A tryptophan sits among the helices on one face of this target, a HEPN domain-containing protein from the FCB group of bacteria, offering a broad aromatic surface to an 86-residue minibinder. All the structures and binding effects that follow come from computation rather than measurement.

The target sequence: MLVRQWISRAENDLLHVRNTLAAQEIPWDTICFHSQQAAEKYLKAVLVFYAQPVPRTHDLEHLLGMVGQWIPQIQAQREALRWLTTFAVASRYPVETVEVADEPQGRRSLDIAQAIRRDCRAYLMELEPTLFDQSTAPPASCPSSSA

The starting binder: MVIEAIHRLFRRFSGGEQRQALRQAFRDKTFRRAVRALNQDISRGDFDRFERRAREIIAEMDDPDMREVLEVFVEELREVYREAQQ

Predicted structure:
């Protein structure tokens, strides 16, 4: 199921973040990148759930505009997602990455991704709880650990 | 089953005004609760309860546009369920 695949890929990005945070030396740019990817994939999962076109974009504000038609409260994250979008390009242009990704930015990136994850999961779970069984959402406990 | 039923619903409501009706229905809390309840019945294999609940909810839906969307959704969910039993 395509929706499950997008959710699974988003959870893999967050698993990568968790593993990276356990390292002795934390590459905060990697945290920011995977946080951006997780948010992007959750927004795309909602679009697929409603049989909507999934644009080939990393622009989270654009995706938010589309998803906001289904989850209006998520629009409050517009400025945060515009900011988070900037980390999508790091994978293409690593050479001018002055030391811009630091710990506060990494933690903010993850907080934003977790908020998007929370809203998207709550919305989709309301309609189809089996999307978050063991095959697509290994830690339904992730929200409980951040509560 | 519910996701496939929703996809079939969207294919049947393909015009611009029809798609807006779908978006408005799925933004409505009462409509989403109906979808959730019907999905629970189907997921449990309780087809008799699904049919009774569908009739009750459709009869109580005052908004004719949302009632139409719900009726088509129920048709599609029923069909998806029957296909899964074959």
């Amino acid at each position: 199921m395509l929706v499950r695949q997008w959710i699974s890929r988003a959870e893999n990005d967050l698993l990568h973040v968790r593993n990276t945070l356990a390292a002795q030396e934390i590459p905060w740019d990697t945290i920011c990148f995977h946080s951006q990817q997780a948010a992007e994939k959750y927004l795309k999962a909602v679009l697929v759930f409603y049989a909507q076109p999934v644009p080939r974009t990393h622009d989270l504000e654009h995706l938010l505009g589309m998803v906001g038609q289904w989850i209006p409260q998520i629009q409050a994250q517009r400025e945060a997602l515009r900011w988070l979008t900037t980390f999508a390009v790091a994978s293409r242009y690593p050479v001018e990455t002055v030391e811009v990704a630091d710990e506060p930015q990494g933690r903010r990136s993850l907080d934003i991704a977790q908020a998007i994850r929370r809203d998207c999961r709550a919305y989709l779970m309301e309609l189809e709880p089996t999307l978050f069984d063991q095959s697509t959402a290994p830690p339904a406990s992730c929200p409980s650990s951040s509560a | 089953m519910v996701i496939e039923a929703i996809h079939r619903l969207f294919r049947r409501f393909s015009g611009g005004e029809q798609r807006q009706a779908l978006r408005q229905a799925f933004r409505d809390k009462t409509f989403r609760r109906a979808v959730r309840a019907l999905n629970q019945d189907i997921s449990r294999g309780d087809f008799d309860r699904f049919e009774r609940r569908a009739r009750e909810i459709i009869a109580e839906m005052d908004d004719p546009d949302m009632r139409e969307v719900l009726e088509v959704f129920v048709e599609e969910l029923r069909e998806v369920y029957r296909e899964a039993q074959q």

That tryptophan is the target's W70, and the binder's second helix lies against it and neighboring Q69. The first helix covers the target's F49 to A51, while the third meets its Y123, E126 and L127. Each candidate is built on, and compared with, the best so far, called the working design.

With R23P+R27Q+S43R, predicted binding moves upward. On the second helix, P23 keeps the arginine's packing against the target's Q69 and W70, while Q27 gives up W70, hydrogen bonds to the Q69 backbone and reaches P72. On the third, R43 extends to the target's P129 and T130, where serine had no steady contact. Any of these could contribute, and all three enter the working design.

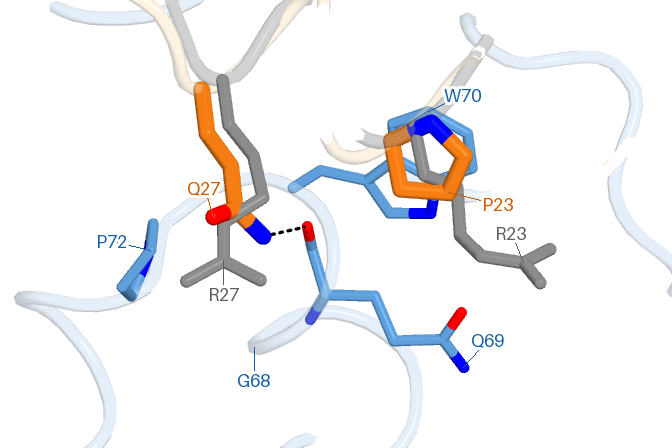
R27Q and R23P beside the target's Q69, W70 and P72, with old side chains gray, new ones orange and target residues blue. Throughout, dashed lines are the polar contacts of just the one model drawn; the text goes by what most predictions agree on, which may be fewer bonds.

The predicted effect of F10L+R43V is detrimental. Leucine on the first helix still packs against the target's Y50 and W70, but the short valine loses P129 and T130. That lost reach may be the cost, and neither replacement is kept.

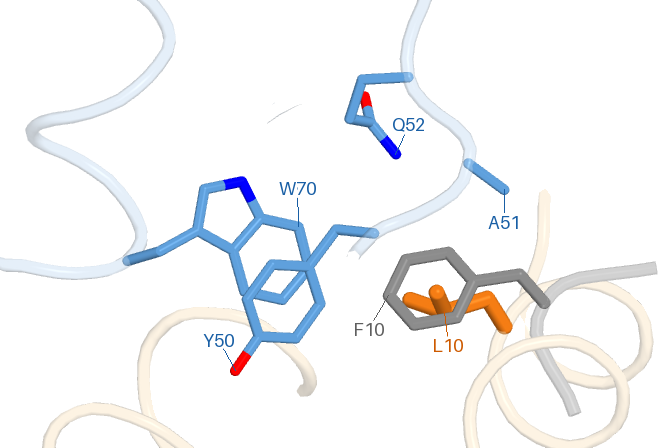
F10L near the target's Y50, A51 and W70.

For L22A+R36E, the expected effect on affinity is strongly detrimental, and no reliable pose emerges. The original side chains only graze the target, L22 at W70 and R36 at E126. Alanine removes hydrophobic surface and glutamate could repel E126, either of which might explain why this pair fails to advance.

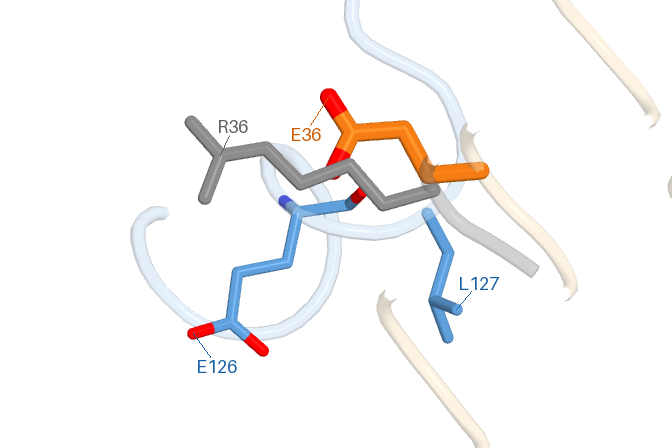
R36E near the target's E126 and L127.

Under I3V+F10N, modelled binding is better. In the first helix, V3 holds the target's F49 and E128 but releases M1 and L131. N10 leaves Y50 and W70, staying against A51 and hydrogen bonding to Q52. This spot apparently does not need an aromatic ring, and both replacements join the working design.

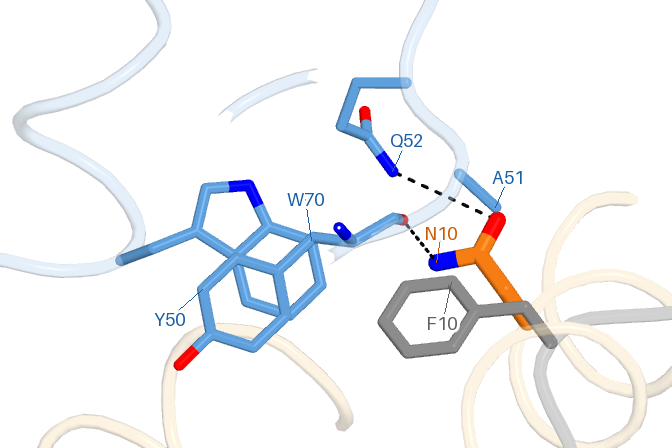
F10N among the target's Y50, A51, Q52 and W70.

With V3I+K29R+F47L, predicted binding stays about level. Isoleucine keeps the target's F49 and loses E128, while binder positions 29 and 47 have no steady target contact before or after. These conservative replacements leave the working design as it is.

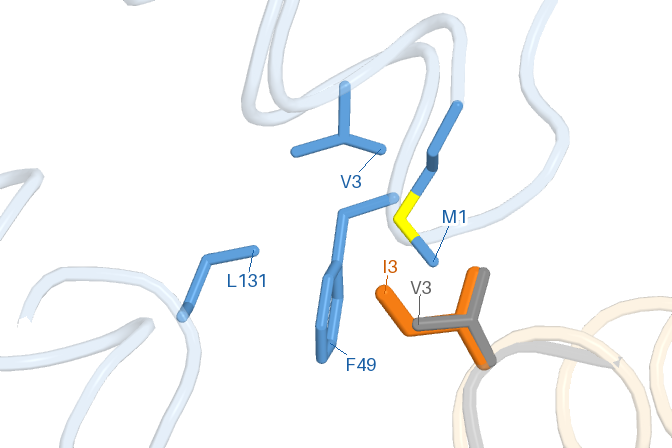
V3I near the target's M1, F49 and L131, with the old binder laid onto the new pose.

The computed effect of N10Y+P23R+M61L is sharply unfavorable. Y10 trades the target's A51 and Q52 for Y50 and a hydrogen bond to W70. R23 bonds to Q69 but leaves W70, and loop residue 61 remains off the interface. The binder's L22 and F26 also lose W70, so the new bonds may come at the expense of second-helix packing. The candidate is dropped.

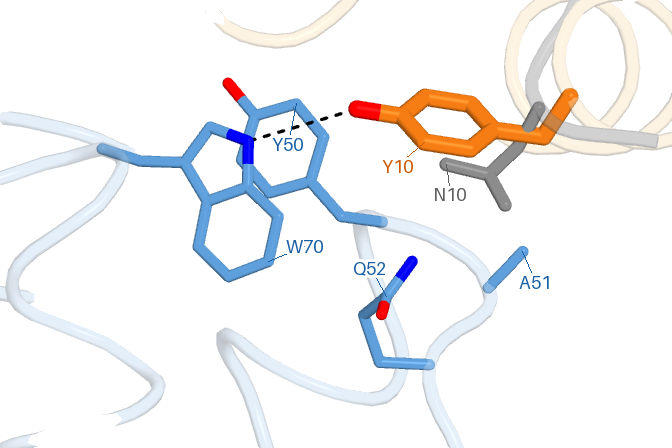
N10Y beside the target's Y50, Q52 and W70.

For V3I+K29R, essentially no effect on affinity is expected, and the working design stands. Isoleucine covers the target's M1, F49 and L131 in place of F49 and E128, while R29 finds no lasting partner. Valine and isoleucine look interchangeable here, which hints that the earlier gain from I3V+F10N owes more to position 10.

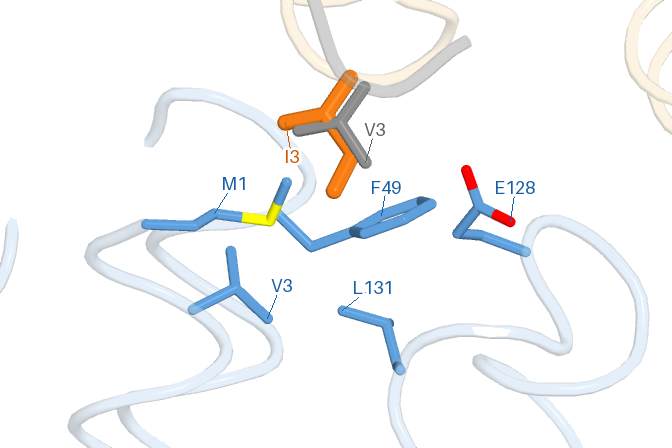
V3I near the target's M1, F49, E128 and L131.

Under V3T+N10Y, modelled binding is much worse, with no dependable pose, and the pair is discarded. Threonine puts a hydroxyl where valine met the target's F49, and tyrosine replaces the asparagine that bonded to Q52. Both candidates carrying Y10 fare badly, suggesting crowding, though neither tests it alone.

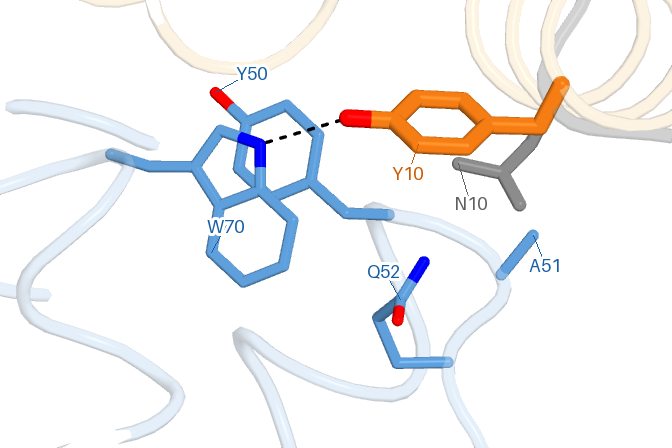
N10Y with the target's Y50, A51, Q52 and W70.

With N10A+Q27R, predicted binding rises. Alanine gives up the bond to the target's Q52 and only brushes Y50 and A51, so that bond appears dispensable. R27 retains the Q69 backbone bond and the packing on Q69 and P72, and adds W70. Arginine's long, flat-tipped side chain suits an aromatic neighbor, although the credit cannot be divided. Both are carried forward.

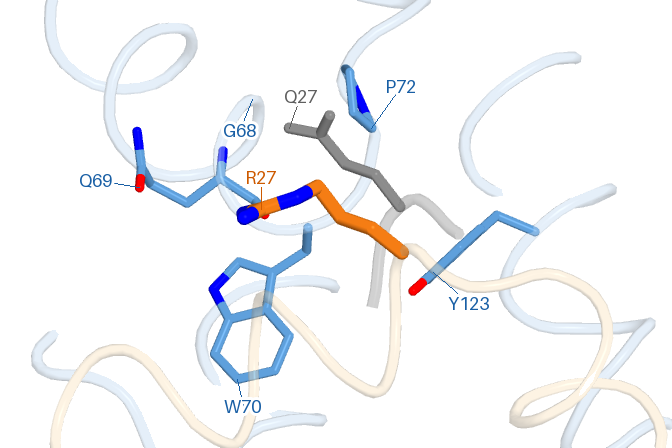
Q27R beside the target's Q69, W70 and P72.

The predicted effect of R43W+G45S+Q85S is very unfavorable. W43 loses arginine's light contact with the target's E128, P129 and T130, while positions 45, in a loop, and 85, in the fifth helix, stay clear of the target. The first helix gains contacts, but the binder's L22 and F26 lose W70 and its P23 loses Q69. Why such distant replacements disturb that patch is unclear, and none is retained.

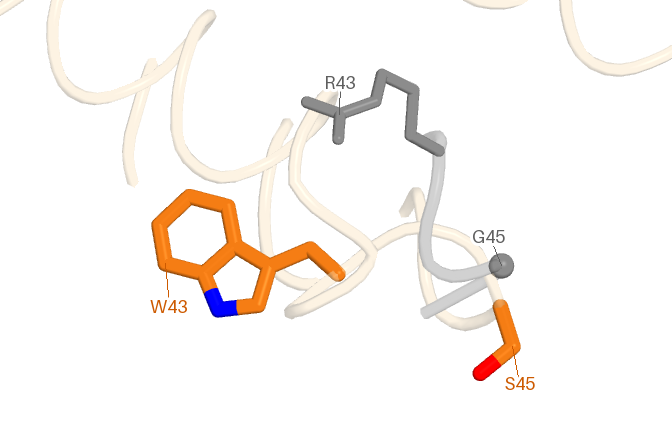
R43W and G45S, with the old binder laid onto the new pose and no target residue close enough to draw.

For F26L+R27A, the expected effect on affinity is a large loss. The pose shifts: L26 still meets the target's Y50 and W70 and adds Q52, but loses L127, and its backbone bond moves from Y123 to W70. A27 merely skims Q69 and W70. The binder's L22 and P23 lose contacts too, and its H7 no longer bonds to the target's F49. The two larger side chains probably help seat the binder, and they stay.

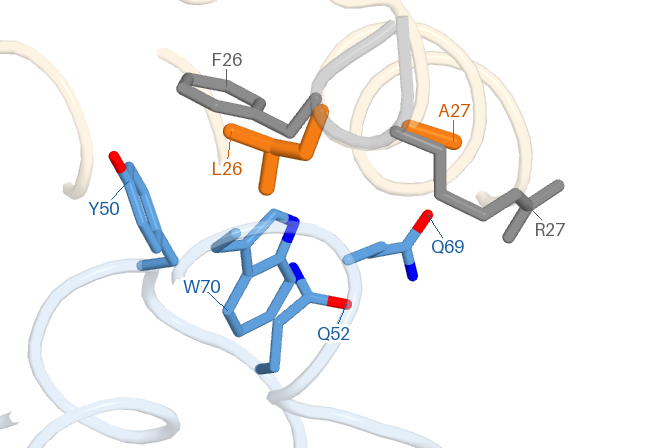
F26L and R27A near the target's Y50, Q52, Q69 and W70, with the old binder laid onto the new pose.

Under V2A+R44F, modelled binding is far worse, so the working design holds. At the start of the first helix, alanine reduces valine's packing on the target's E128 to a faint touch there and at L127. Position 44, on the third helix, has no steady contact either way. These modest changes do not explain so large a drop.

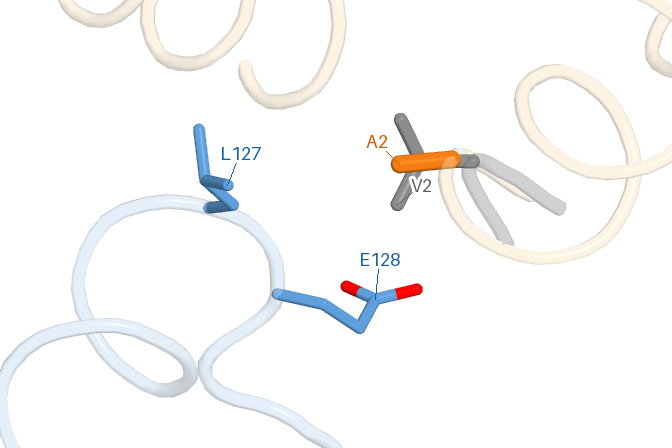
V2A near the target's L127 and E128.

With V2K+R44S, predicted binding falls steeply. K2 forms a salt bridge with the target's E128, but the binder's N39 loses its hydrogen bond to that same residue, so the bridge may simply displace a useful interaction. S44 makes no steady target contact, though losing R44 could affect the binder's own structure. Neither is adopted.

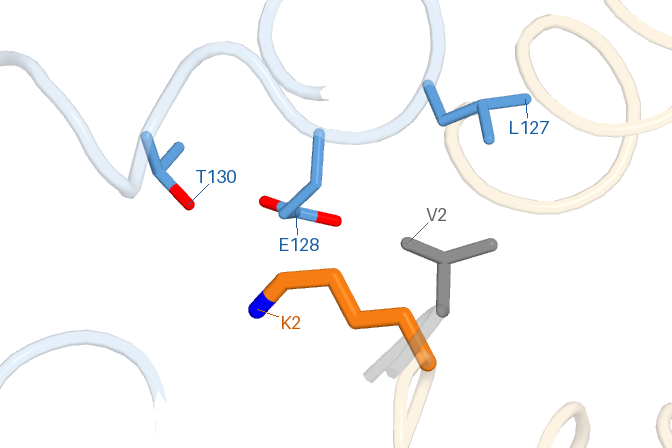
V2K beside the target's L127, E128 and T130.

The computed effect of F26Q+R27L+G45Q is severely detrimental, leaving no trustworthy pose. Glutamine puts a polar amide where phenylalanine met the target's Y50, W70 and L127, and leucine has no side-chain donor for the Q69 backbone. Losing the loop glycine might also strain the binder. All three are set aside.

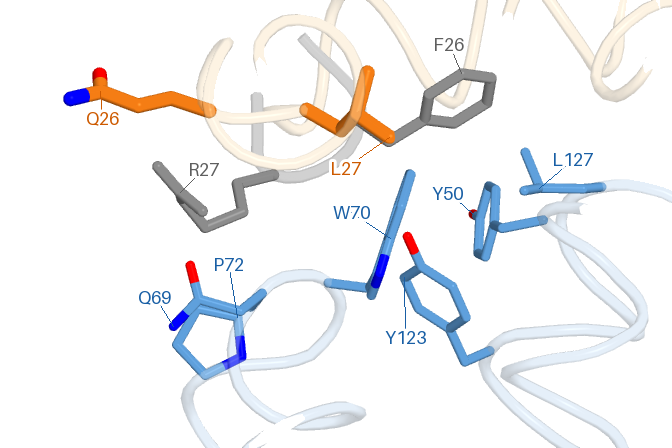
R27L and F26Q near the target's Y50, Q69, W70 and L127, with the variant laid onto the earlier design's pose.

For R27F+N39Q, the expected effect on affinity is heavily negative, and the pose is uncertain. Phenylalanine cannot make arginine's bond to the target's Q69. On the third helix, glutamine's extra carbon may misplace the amide that bonded to the target's L127 backbone and E128. The working design keeps both originals.

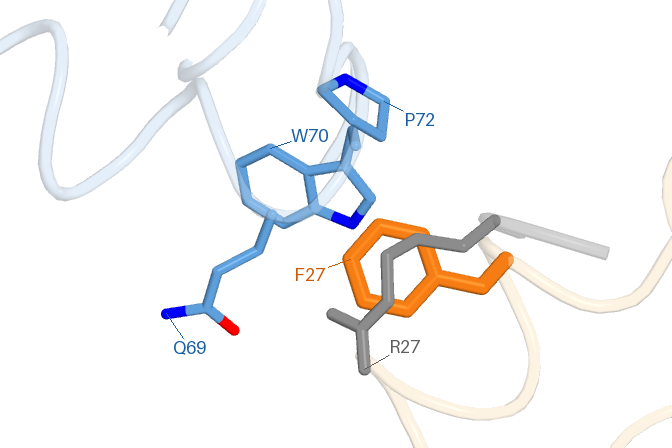
R27F near the target's Q69, W70 and P72.

Under V2W+G45Y, modelled binding is much worse, and the candidate is passed over. W2 spreads from the target's E128 onto F49 and L127, while Y45 stays off the interface. Meanwhile, the binder's H7 loses its bond to the F49 backbone and its V35 loses L127. The larger side chain may displace its neighbors, or the loop may need its glycine.

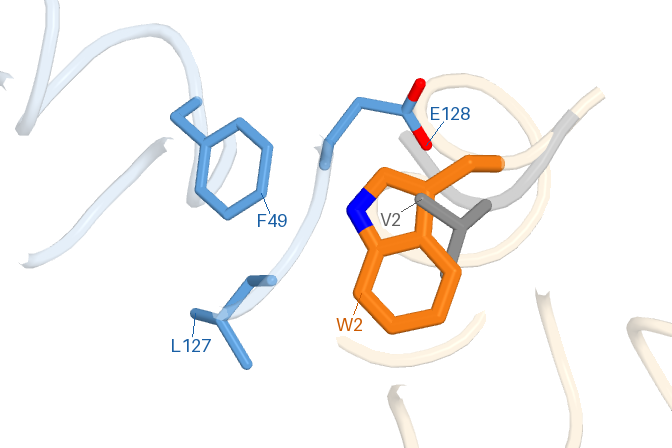
V2W against the target's F49, L127 and E128.

With R36Y+R43Y, predicted binding drops sharply and no convincing pose remains. These third-helix arginines only lightly touch the target, R36 at E126 and R43 at E128 to T130. Their positive charge may complement this acidic stretch, something tyrosine cannot do. Both arginines stay.

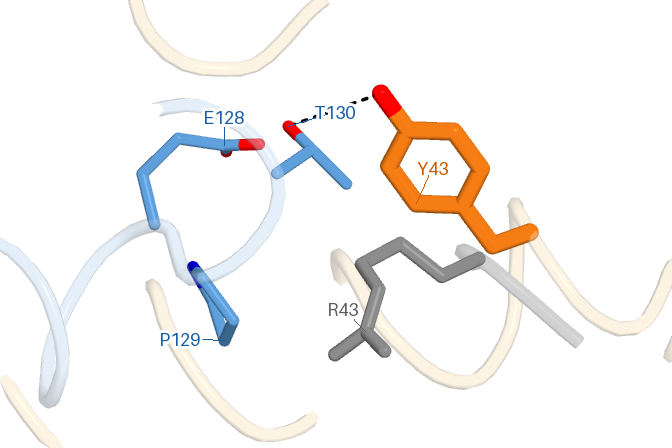
R43Y near the target's E128, P129 and T130.

The best design overall is the one reached with N10A+Q27R. It differs from the start by I3V+F10A+R23P+S43R, has a confidently modelled interface and is predicted to bind far better.

Its sequence: MVVEAIHRLARRFSGGEQRQALPQAFRDKTFRRAVRALNQDIRRGDFDRFERRAREIIAEMDDPDMREVLEVFVEELREVYREAQQ

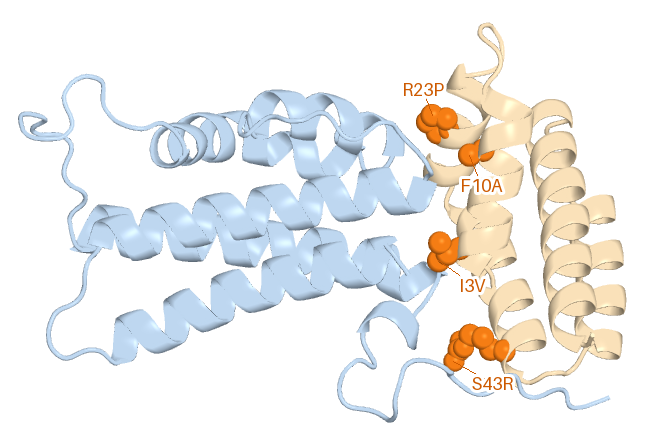
The final complex, with the target pale blue, the binder pale orange and side chains that differ from the start as orange spheres.

The predictions favor a binder that surrounds the target's W70 with L22, P23, an aromatic F26 and a long, hydrogen-bonding R27. On the first helix, they favor valine at 2, valine or isoleucine at 3 and I6 against the target's F49, H7 bonding to the backbone of its V48 and F49, and a small residue at 10. On the third, R32 pairs with the target's E126, V35 covers L127, and N39 bonds to L127 and E128, with arginines at 36 and 43 nearby.

The predictions discourage tyrosine at binder position 10, replacing V2, F26 or R27, and removing the third-helix arginines or the loop's G45. Every candidate combines replacements, so these preferences are inferences, but several that add a new contact while losing established ones are predicted to bind far worse.